The surface that the binder covered on its target, an antibiotic biosynthesis monooxygenase from Burkholderiales, was formed by strands and helices and mixed hydrophobic side chains with polar and charged ones. The binder was a nanobody of 119 residues, numbered sequentially rather than by an antibody scheme. Every structure and outcome came from computation, and none from an assay.

Target sequence: MSIKFIVAIISTSAQHAEDVERALERAVPEVRKESGCLQYDLHRDQTRPGRFVMIERWRDAEALKAHGEAAAFKALSEVLSTRATLDIADLAAVV

Starting nanobody: QLQLVETGGGLVKPGGSLRLSCVVSGFTLSNNWMAWVRQAPGKELEWVSSIYQRRGTIYYEDSVKGRFTISTDNAKNTLYLQMSSLKPEDTAVYYCARGFWYPFNYDYWGQGTQVTVSS

Here is the predicted structure of the unmutated complex.
């Protein structure tokens, strides 16, 4: 089993920024309750309005798959899929 | 609403080629993971290939590497699967699927297109 490391860069327009930020904020406490969630931390880019970063660690690939099927992610996806652009890095630890 | 429509299936002899198309509507194709998943008669779904065009990330199942090519045309909102060197074991219904955020969690599926590889 190996930990899944993900960084998601979320960009949105001024029109959608409030809805997107609120959806991300609502998701965090629910996602953190998932048994396979090791890290789920939301950040705002201090130099780019409407740009957010989620830093994620998942126990293994099964935990990540379960998260993608869970209600918290489905609710988040409904808001973001038409309102935000994502840049997802699937990472391997070097150190 | 969100729709994915596959076309391009058909009957082809072993060694032949086909190109599958999936036209999407209701979302931006390049901002999502897009995938081809297949199901042979009486078998479980088998992931074939995924693309996340924004990062240029492409994955293939081992048995199709070198034979299948996934690609997109953003202007036409279309996902493609170019299949070559087709084998009888490639016979299946091929589905187009969308994953938001993660590469293997699909929330929308097309109706599928039949590919039959037979002599």

Each mutant was compared with the parent, the best design at that point. Mutations and unqualified residue names refer to the binder.

R55Y+W101H replaced Arg55 of CDR2, salt-bridged to target Asp87, and Trp101 of CDR3, which lay among target Ala8, Ile10, Met54, Phe73, Leu76, Leu86 and Ile88 and hydrogen-bonded to target Glu56. This form was predicted to grip the target far less tightly. It could not be placed reliably, perhaps because histidine was too small and polar for that pocket, although the salt bridge was also removed.

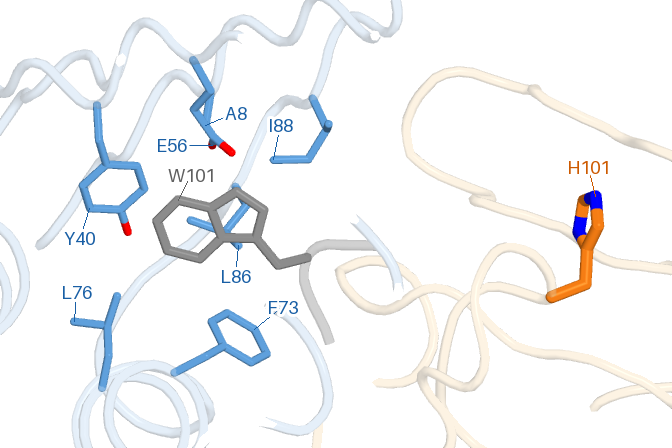
W101H laid onto the parent's pose, with the old side chain gray, the new one orange and target residues, including Glu56 and Phe73, blue. These views use one predicted model apiece and draw its polar contacts as dashes; only those that persist from model to model count as bonds in the text.

Y59R+W101E changed the same tryptophan and Tyr59 of CDR2, which grazed target Asp90. Once these mutations were made, the modelled interaction was severely undermined. No dependable pose emerged; a carboxylate would probably be costly among hydrophobic side chains and beside target Glu56.

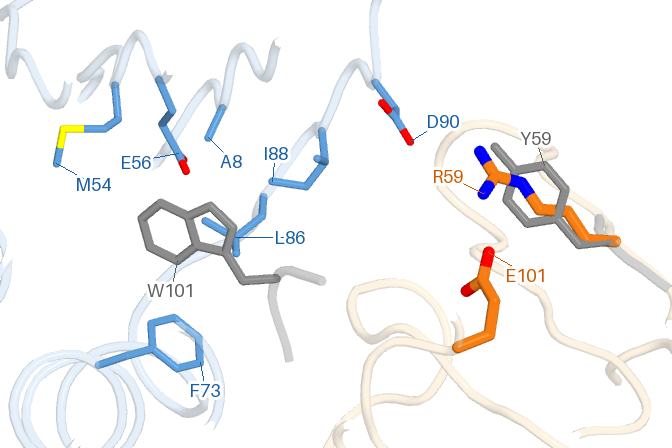
Y59R+W101E on the parent's pose, with target Glu56, Phe73 and Asp90.

R55T+Y102R altered the salt-bridging Arg55 and Tyr102 of CDR3, which rested against target Ile6, Leu64 and Phe73 and hydrogen-bonded to target Glu56 and His67. Predicted binding was sharply down against the parent. The arrangement was uncertain, plausibly because flexible arginine could not reproduce the ring's combination of packing and hydrogen bonding.

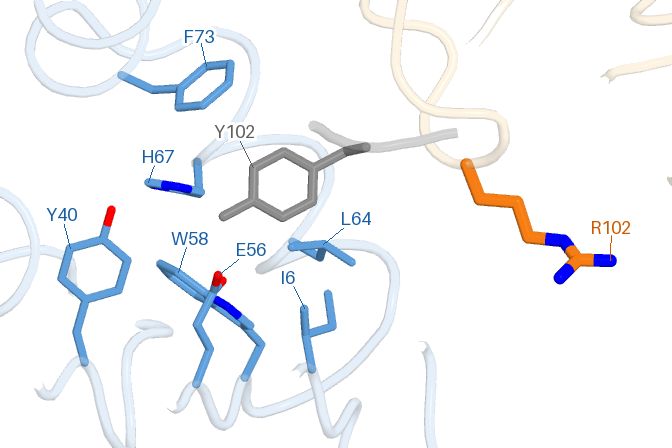
Y102R on the parent's pose, with target Ile6, Glu56 and His67.

G26S+R54Y replaced Gly26 of CDR1, which brushed target Thr82, and Arg54 of CDR2, which contacted target Asp87 and hydrogen-bonded to the backbone of target Leu86. According to the model, the pair likely had little effect on binding, and it was not kept. Ser26 made no lasting contact, while Tyr54 still met target Asp87 without the hydrogen bond, suggesting that this bond was dispensable.

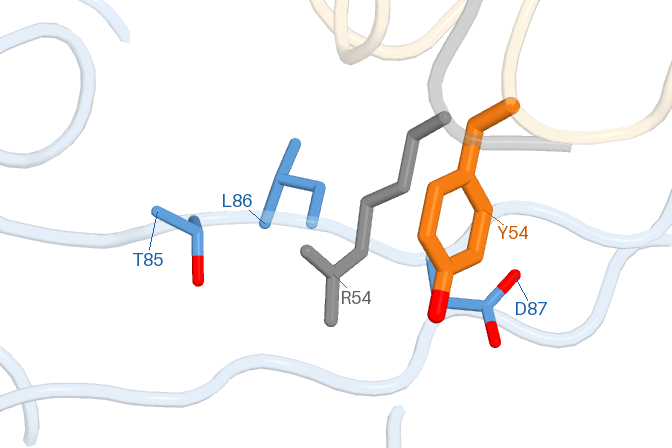
R54Y with target Thr85, Leu86 and Asp87.

R54K+F100V changed Arg54 again, together with Phe100 of CDR3, which leaned on target Ser77, Leu80, Ser81 and Leu86. This form was expected to hold the target much more loosely. Its placement was unresolved; valine may have been too short to span the patch that the ring had covered.

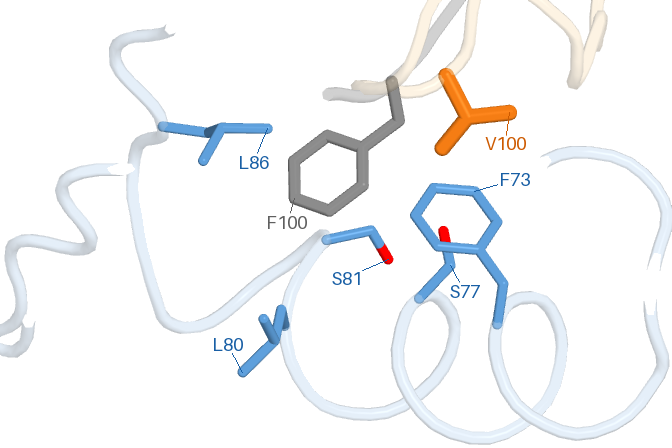
F100V with target Ser77, Leu80, Ser81 and Leu86.

Y52D+F100Y added a hydroxyl to that ring and replaced Tyr52 of CDR2, which touched target Ile88 and hydrogen-bonded to the backbone of target Leu86. With both in place, the computed interaction was greatly weakened. No trustworthy pose remained. The hydroxyl may have suited the target's leucines poorly, or Asp52 may have repelled target Asp87.

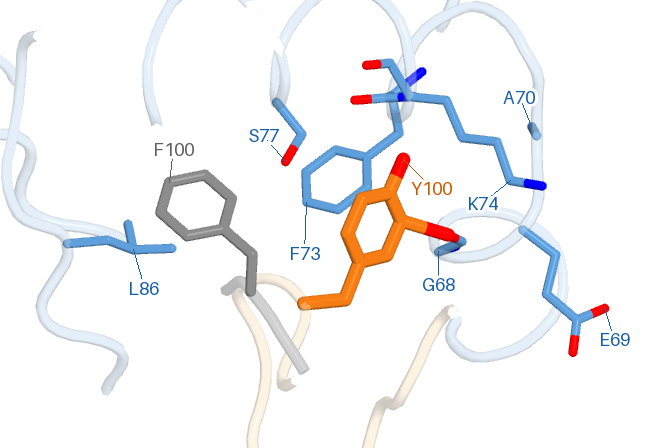
F100Y with target Phe73, Lys74, Ser77 and Leu86.

Y52G+Y102H removed the ring beside target Ile88 and shortened the side chain reaching target Glu56 and His67. Computed binding fell far below the parent's. The complex was poorly defined, possibly because histidine could not reach both partners or because glycine loosened CDR2.

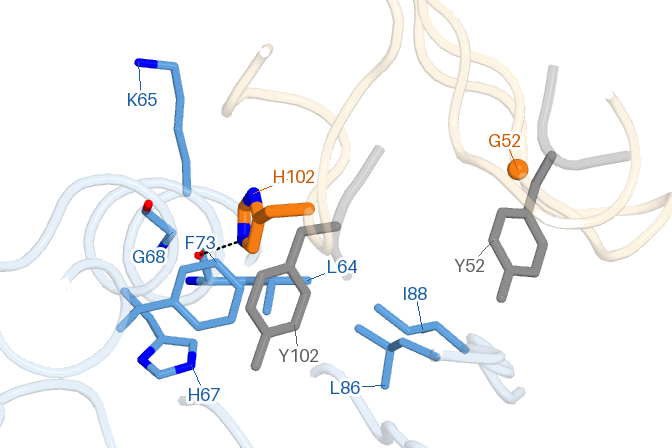
Y52G+Y102H with target His67, Phe73, Leu86 and Ile88.

Y52K+F100E put charges in place of two rings that both contacted target Leu86. From the model, the pair likely diminished binding greatly. No convincing pose was found; glutamate would be expected to fit badly against the target's leucines, though this mutant could not separate the two changes.

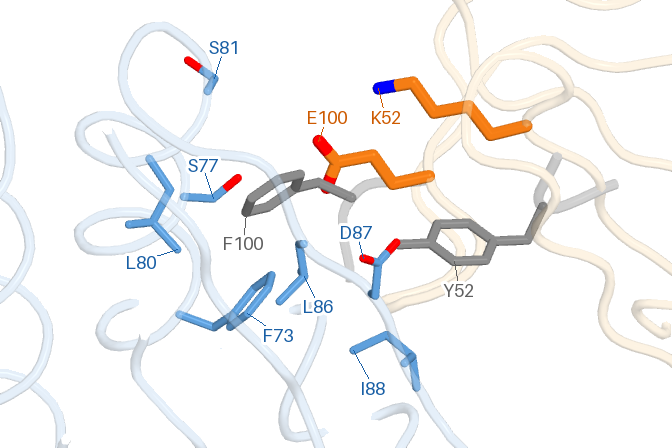
Y52K+F100E with target Leu80, Leu86, Asp87 and Ile88.

W101I+F104E exchanged the pocket tryptophan and Phe104 of CDR3, which had no persistent target contact. The resulting nanobody was predicted to grip far less tightly. Its position was indeterminate. Isoleucine lacked the indole's breadth and hydrogen-bond donor, and Glu104 might also have disturbed the loop.

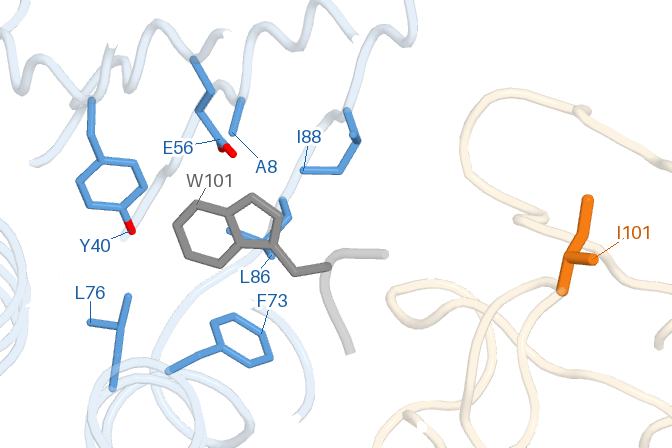
W101I on the parent's pose, with target Ala8, Glu56 and Phe73.

R55K+W101I paired the same pocket mutation with a conservative change opposite target Asp87. Once they were made, the predicted interaction was again badly undermined. No reliable pose formed, and since lysine preserved the charge, Ile101 seemed the likelier cause.

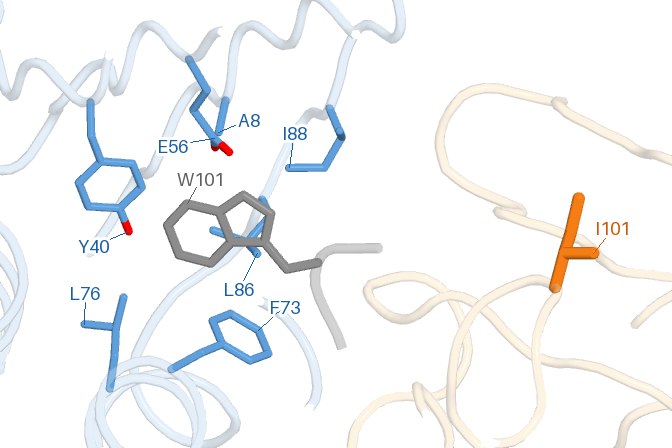
W101I on the parent's pose, with target Leu76, Leu86 and Ile88.

N31D+W101K altered Asn31 of CDR1, which lay against target Thr85, along with Trp101. Modelled binding was far down on the parent. Contacts could not be assigned; lysine might in principle have paired with target Glu56, but probably could not replace the ring's hydrophobic packing.

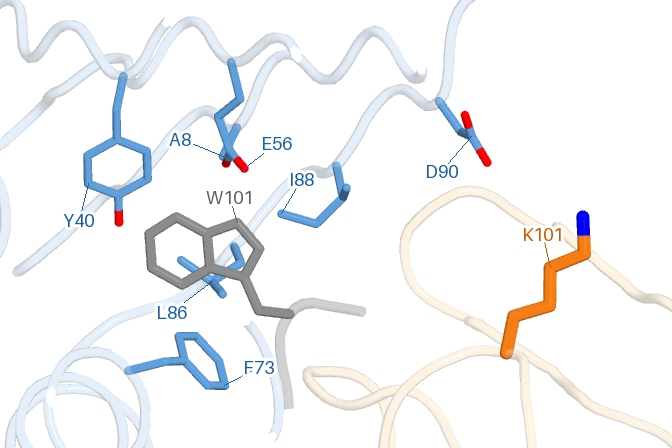
W101K on the parent's pose, with target Glu56, Phe73 and Asp90.

Y59H+F104L replaced two aromatic residues that between them only skimmed target Asp90. The model indicated that binding was likely much diminished. The pose became uncertain, a result that the parent's contacts did not explain.

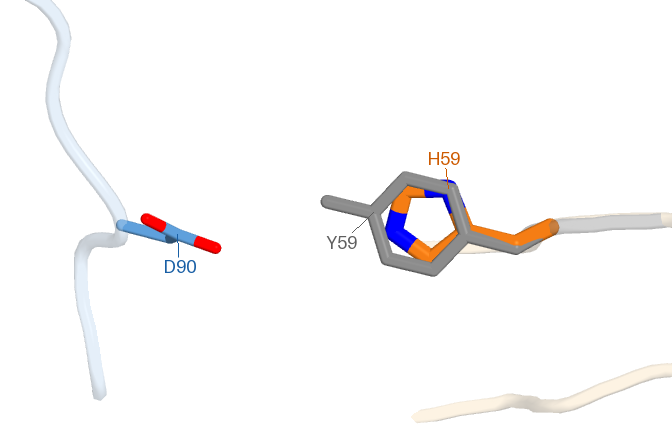
Y59H on the parent's pose, with target Asp90.

W101F+D107I put a smaller ring in the pocket and replaced Asp107 of CDR3, in marginal contact with target Ser77. This form had a far weaker predicted grip. It found no well-defined pose, hinting that aromatic character alone was insufficient at position 101, although D107I may have contributed.

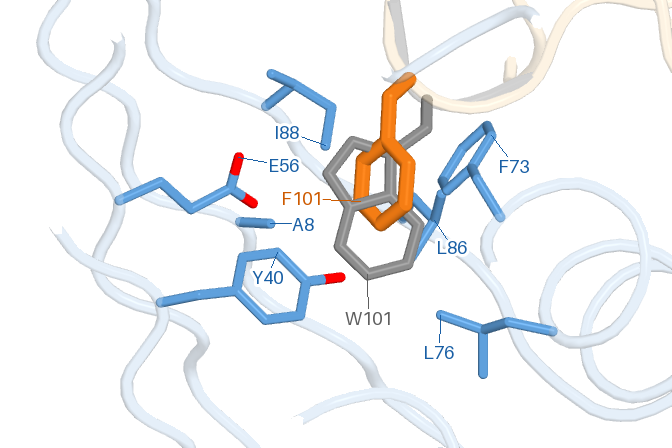
W101F with target Ala8, Glu56, Phe73 and Ile88.

Y52K+R54S replaced both CDR2 residues that hydrogen-bonded to the backbone of target Leu86. With these mutations the modelled interaction was strengthened, and the mutant became the parent. Neither new residue contacted the target consistently. Instead, Arg98 gained a hydrogen bond to the backbone of target Ser81, Phe100 reached target Phe73, and Asn105 moved its hydrogen bond from the backbone of target Lys65 to that of target Gly68. Less bulk in CDR2 may have let CDR3 settle better, and F100E now looked the likelier fault in Y52K+F100E.

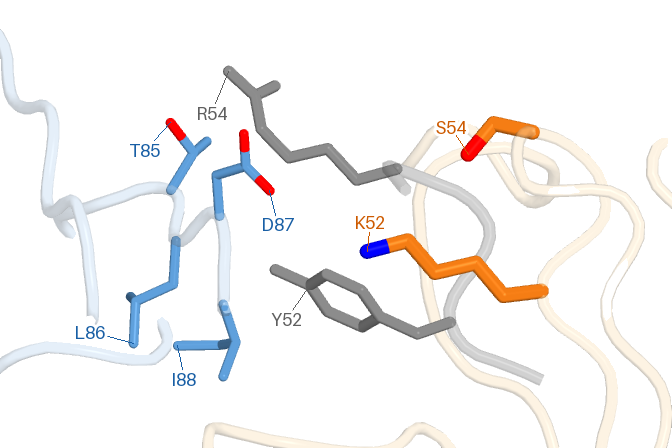
Y52K+R54S with target Thr85, Leu86, Asp87 and Ile88.

R55M+F100W changed Arg55, which in this parent engaged target Asp87 and the backbone of target Ile88, and Phe100, which met target Phe73, Ser77, Leu80, Ser81 and Leu86. Predicted binding rose far above the parent's, and both mutations were carried forward. Trp100 kept the same neighbours, perhaps covering them more fully, while Met55 settled against target Asp90. Trp33 gained packing and a hydrogen bond with that aspartate, and framework Trp47 reached target Lys65, whereas Arg98 and Asp107 lost contacts with target Ser81. Neither mutation could be credited alone.

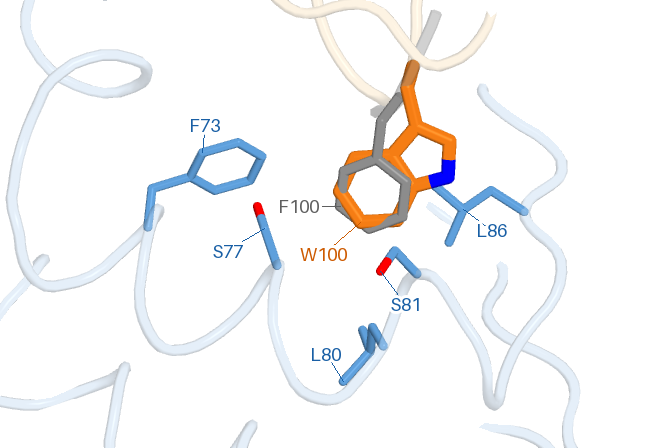
F100W with target Phe73, Ser77, Leu80, Ser81 and Leu86.

W33Y+P103I replaced Trp33 of CDR1, now bonded to target Asp90, and Pro103 of CDR3, which sat against target Leu64. By the model's account, the pair likely reduced binding severely. No clear pose survived; tyrosine may have missed the indole's hydrogen-bond geometry, or the loop may have needed proline's rigidity.

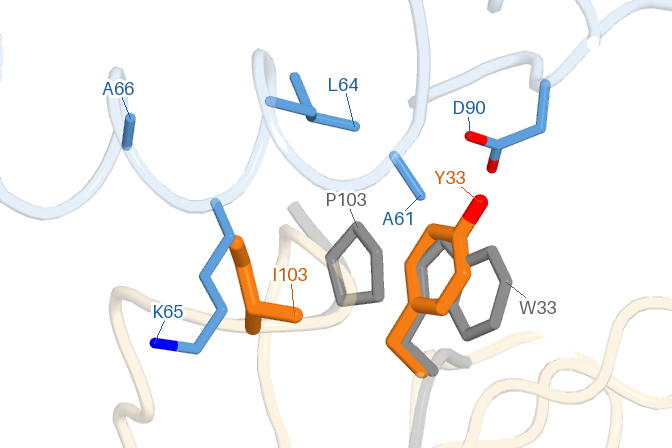
W33Y+P103I on the parent's pose, with target Leu64 and Asp90.

W101G+N105Y removed the pocket side chain and enlarged Asn105 of CDR3, which touched target Gly68 and Phe73. This form was expected to grip far more weakly. It could not be positioned with confidence, presumably because glycine left the pocket empty, with crowding by Tyr105 a possible further cost.

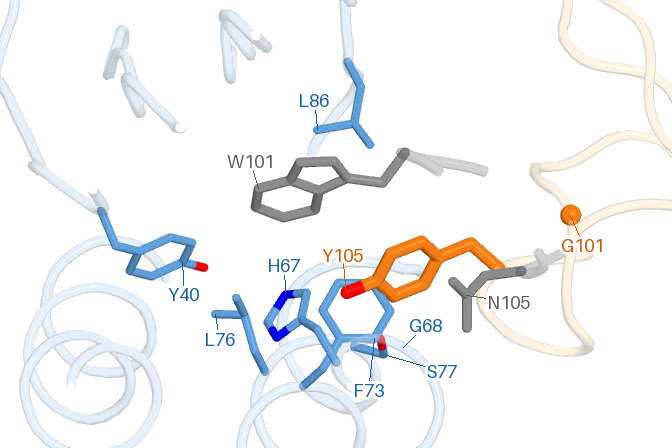
W101G+N105Y on the parent's pose, with target Gly68, Phe73 and Leu76.

M55R+W101Y restored arginine where Met55 met target Asp90 and substituted tyrosine for the tryptophan bonded to target Glu56. Once both were made, the computed interaction was heavily undermined. Tyr101 stayed in the pocket but lost that hydrogen bond and the contacts with target Ile10 and Leu76. Arg55 only grazed target Asp87 and Ile88, Trp33 and Lys52 lost their polar links to target Asp90, and Trp47 left target Lys65. An underfilled pocket and a disrupted network around the aspartate probably both contributed.

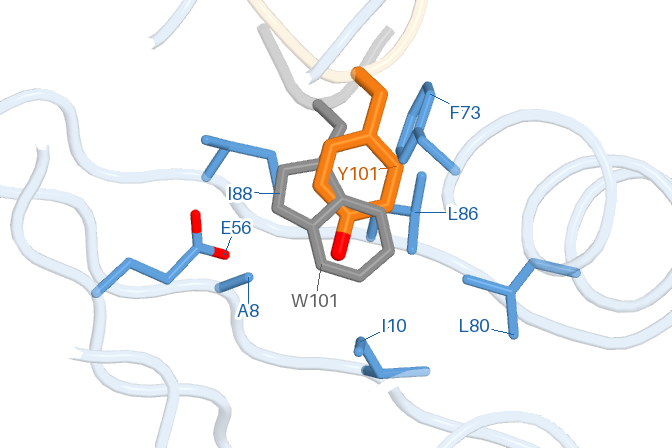
W101Y with target Ile10, Glu56, Phe73 and Leu86.

The best design overall carried Y52K+R54S+R55M+F100W and was predicted to bind far better than the starting nanobody, through a confidently modelled interface.

Final sequence: QLQLVETGGGLVKPGGSLRLSCVVSGFTLSNNWMAWVRQAPGKELEWVSSIKQSMGTIYYEDSVKGRFTISTDNAKNTLYLQMSSLKPEDTAVYYCARGWWYPFNYDYWGQGTQVTVSS

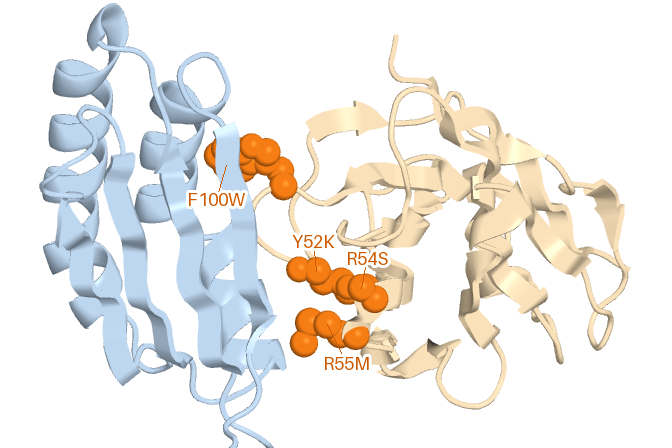
The final complex, with the target pale blue, the binder pale orange and side chains differing from the start as orange spheres.

The predictions favored an interface carried by three consecutive aromatic residues of CDR3. Trp100 covered the patch around target Leu80 and Leu86, Trp101 filled the hydrophobic pocket while bonding to target Glu56, and Tyr102 bonded to target Glu56 and His67. Pro103, Phe104 and Asn105 extended the contact along the target's helix from Ala61 to Gly68. At the edge, the favored arrangement gathered a hydrogen-bond donor (Trp33), a positive charge (Lys52) and a neutral, flexible side chain (Met55) around target Asp90, with a small serine at position 54 and Tyr59 bonded to target Lys4.

Because mutations came in pairs, the liabilities remained inferences. The predictions disfavored every mutant lacking Trp101 or Tyr102, even when another ring took its place, as well as those with valine, glutamate or tyrosine at position 100 and those that altered the loop from Pro103 to Asn105.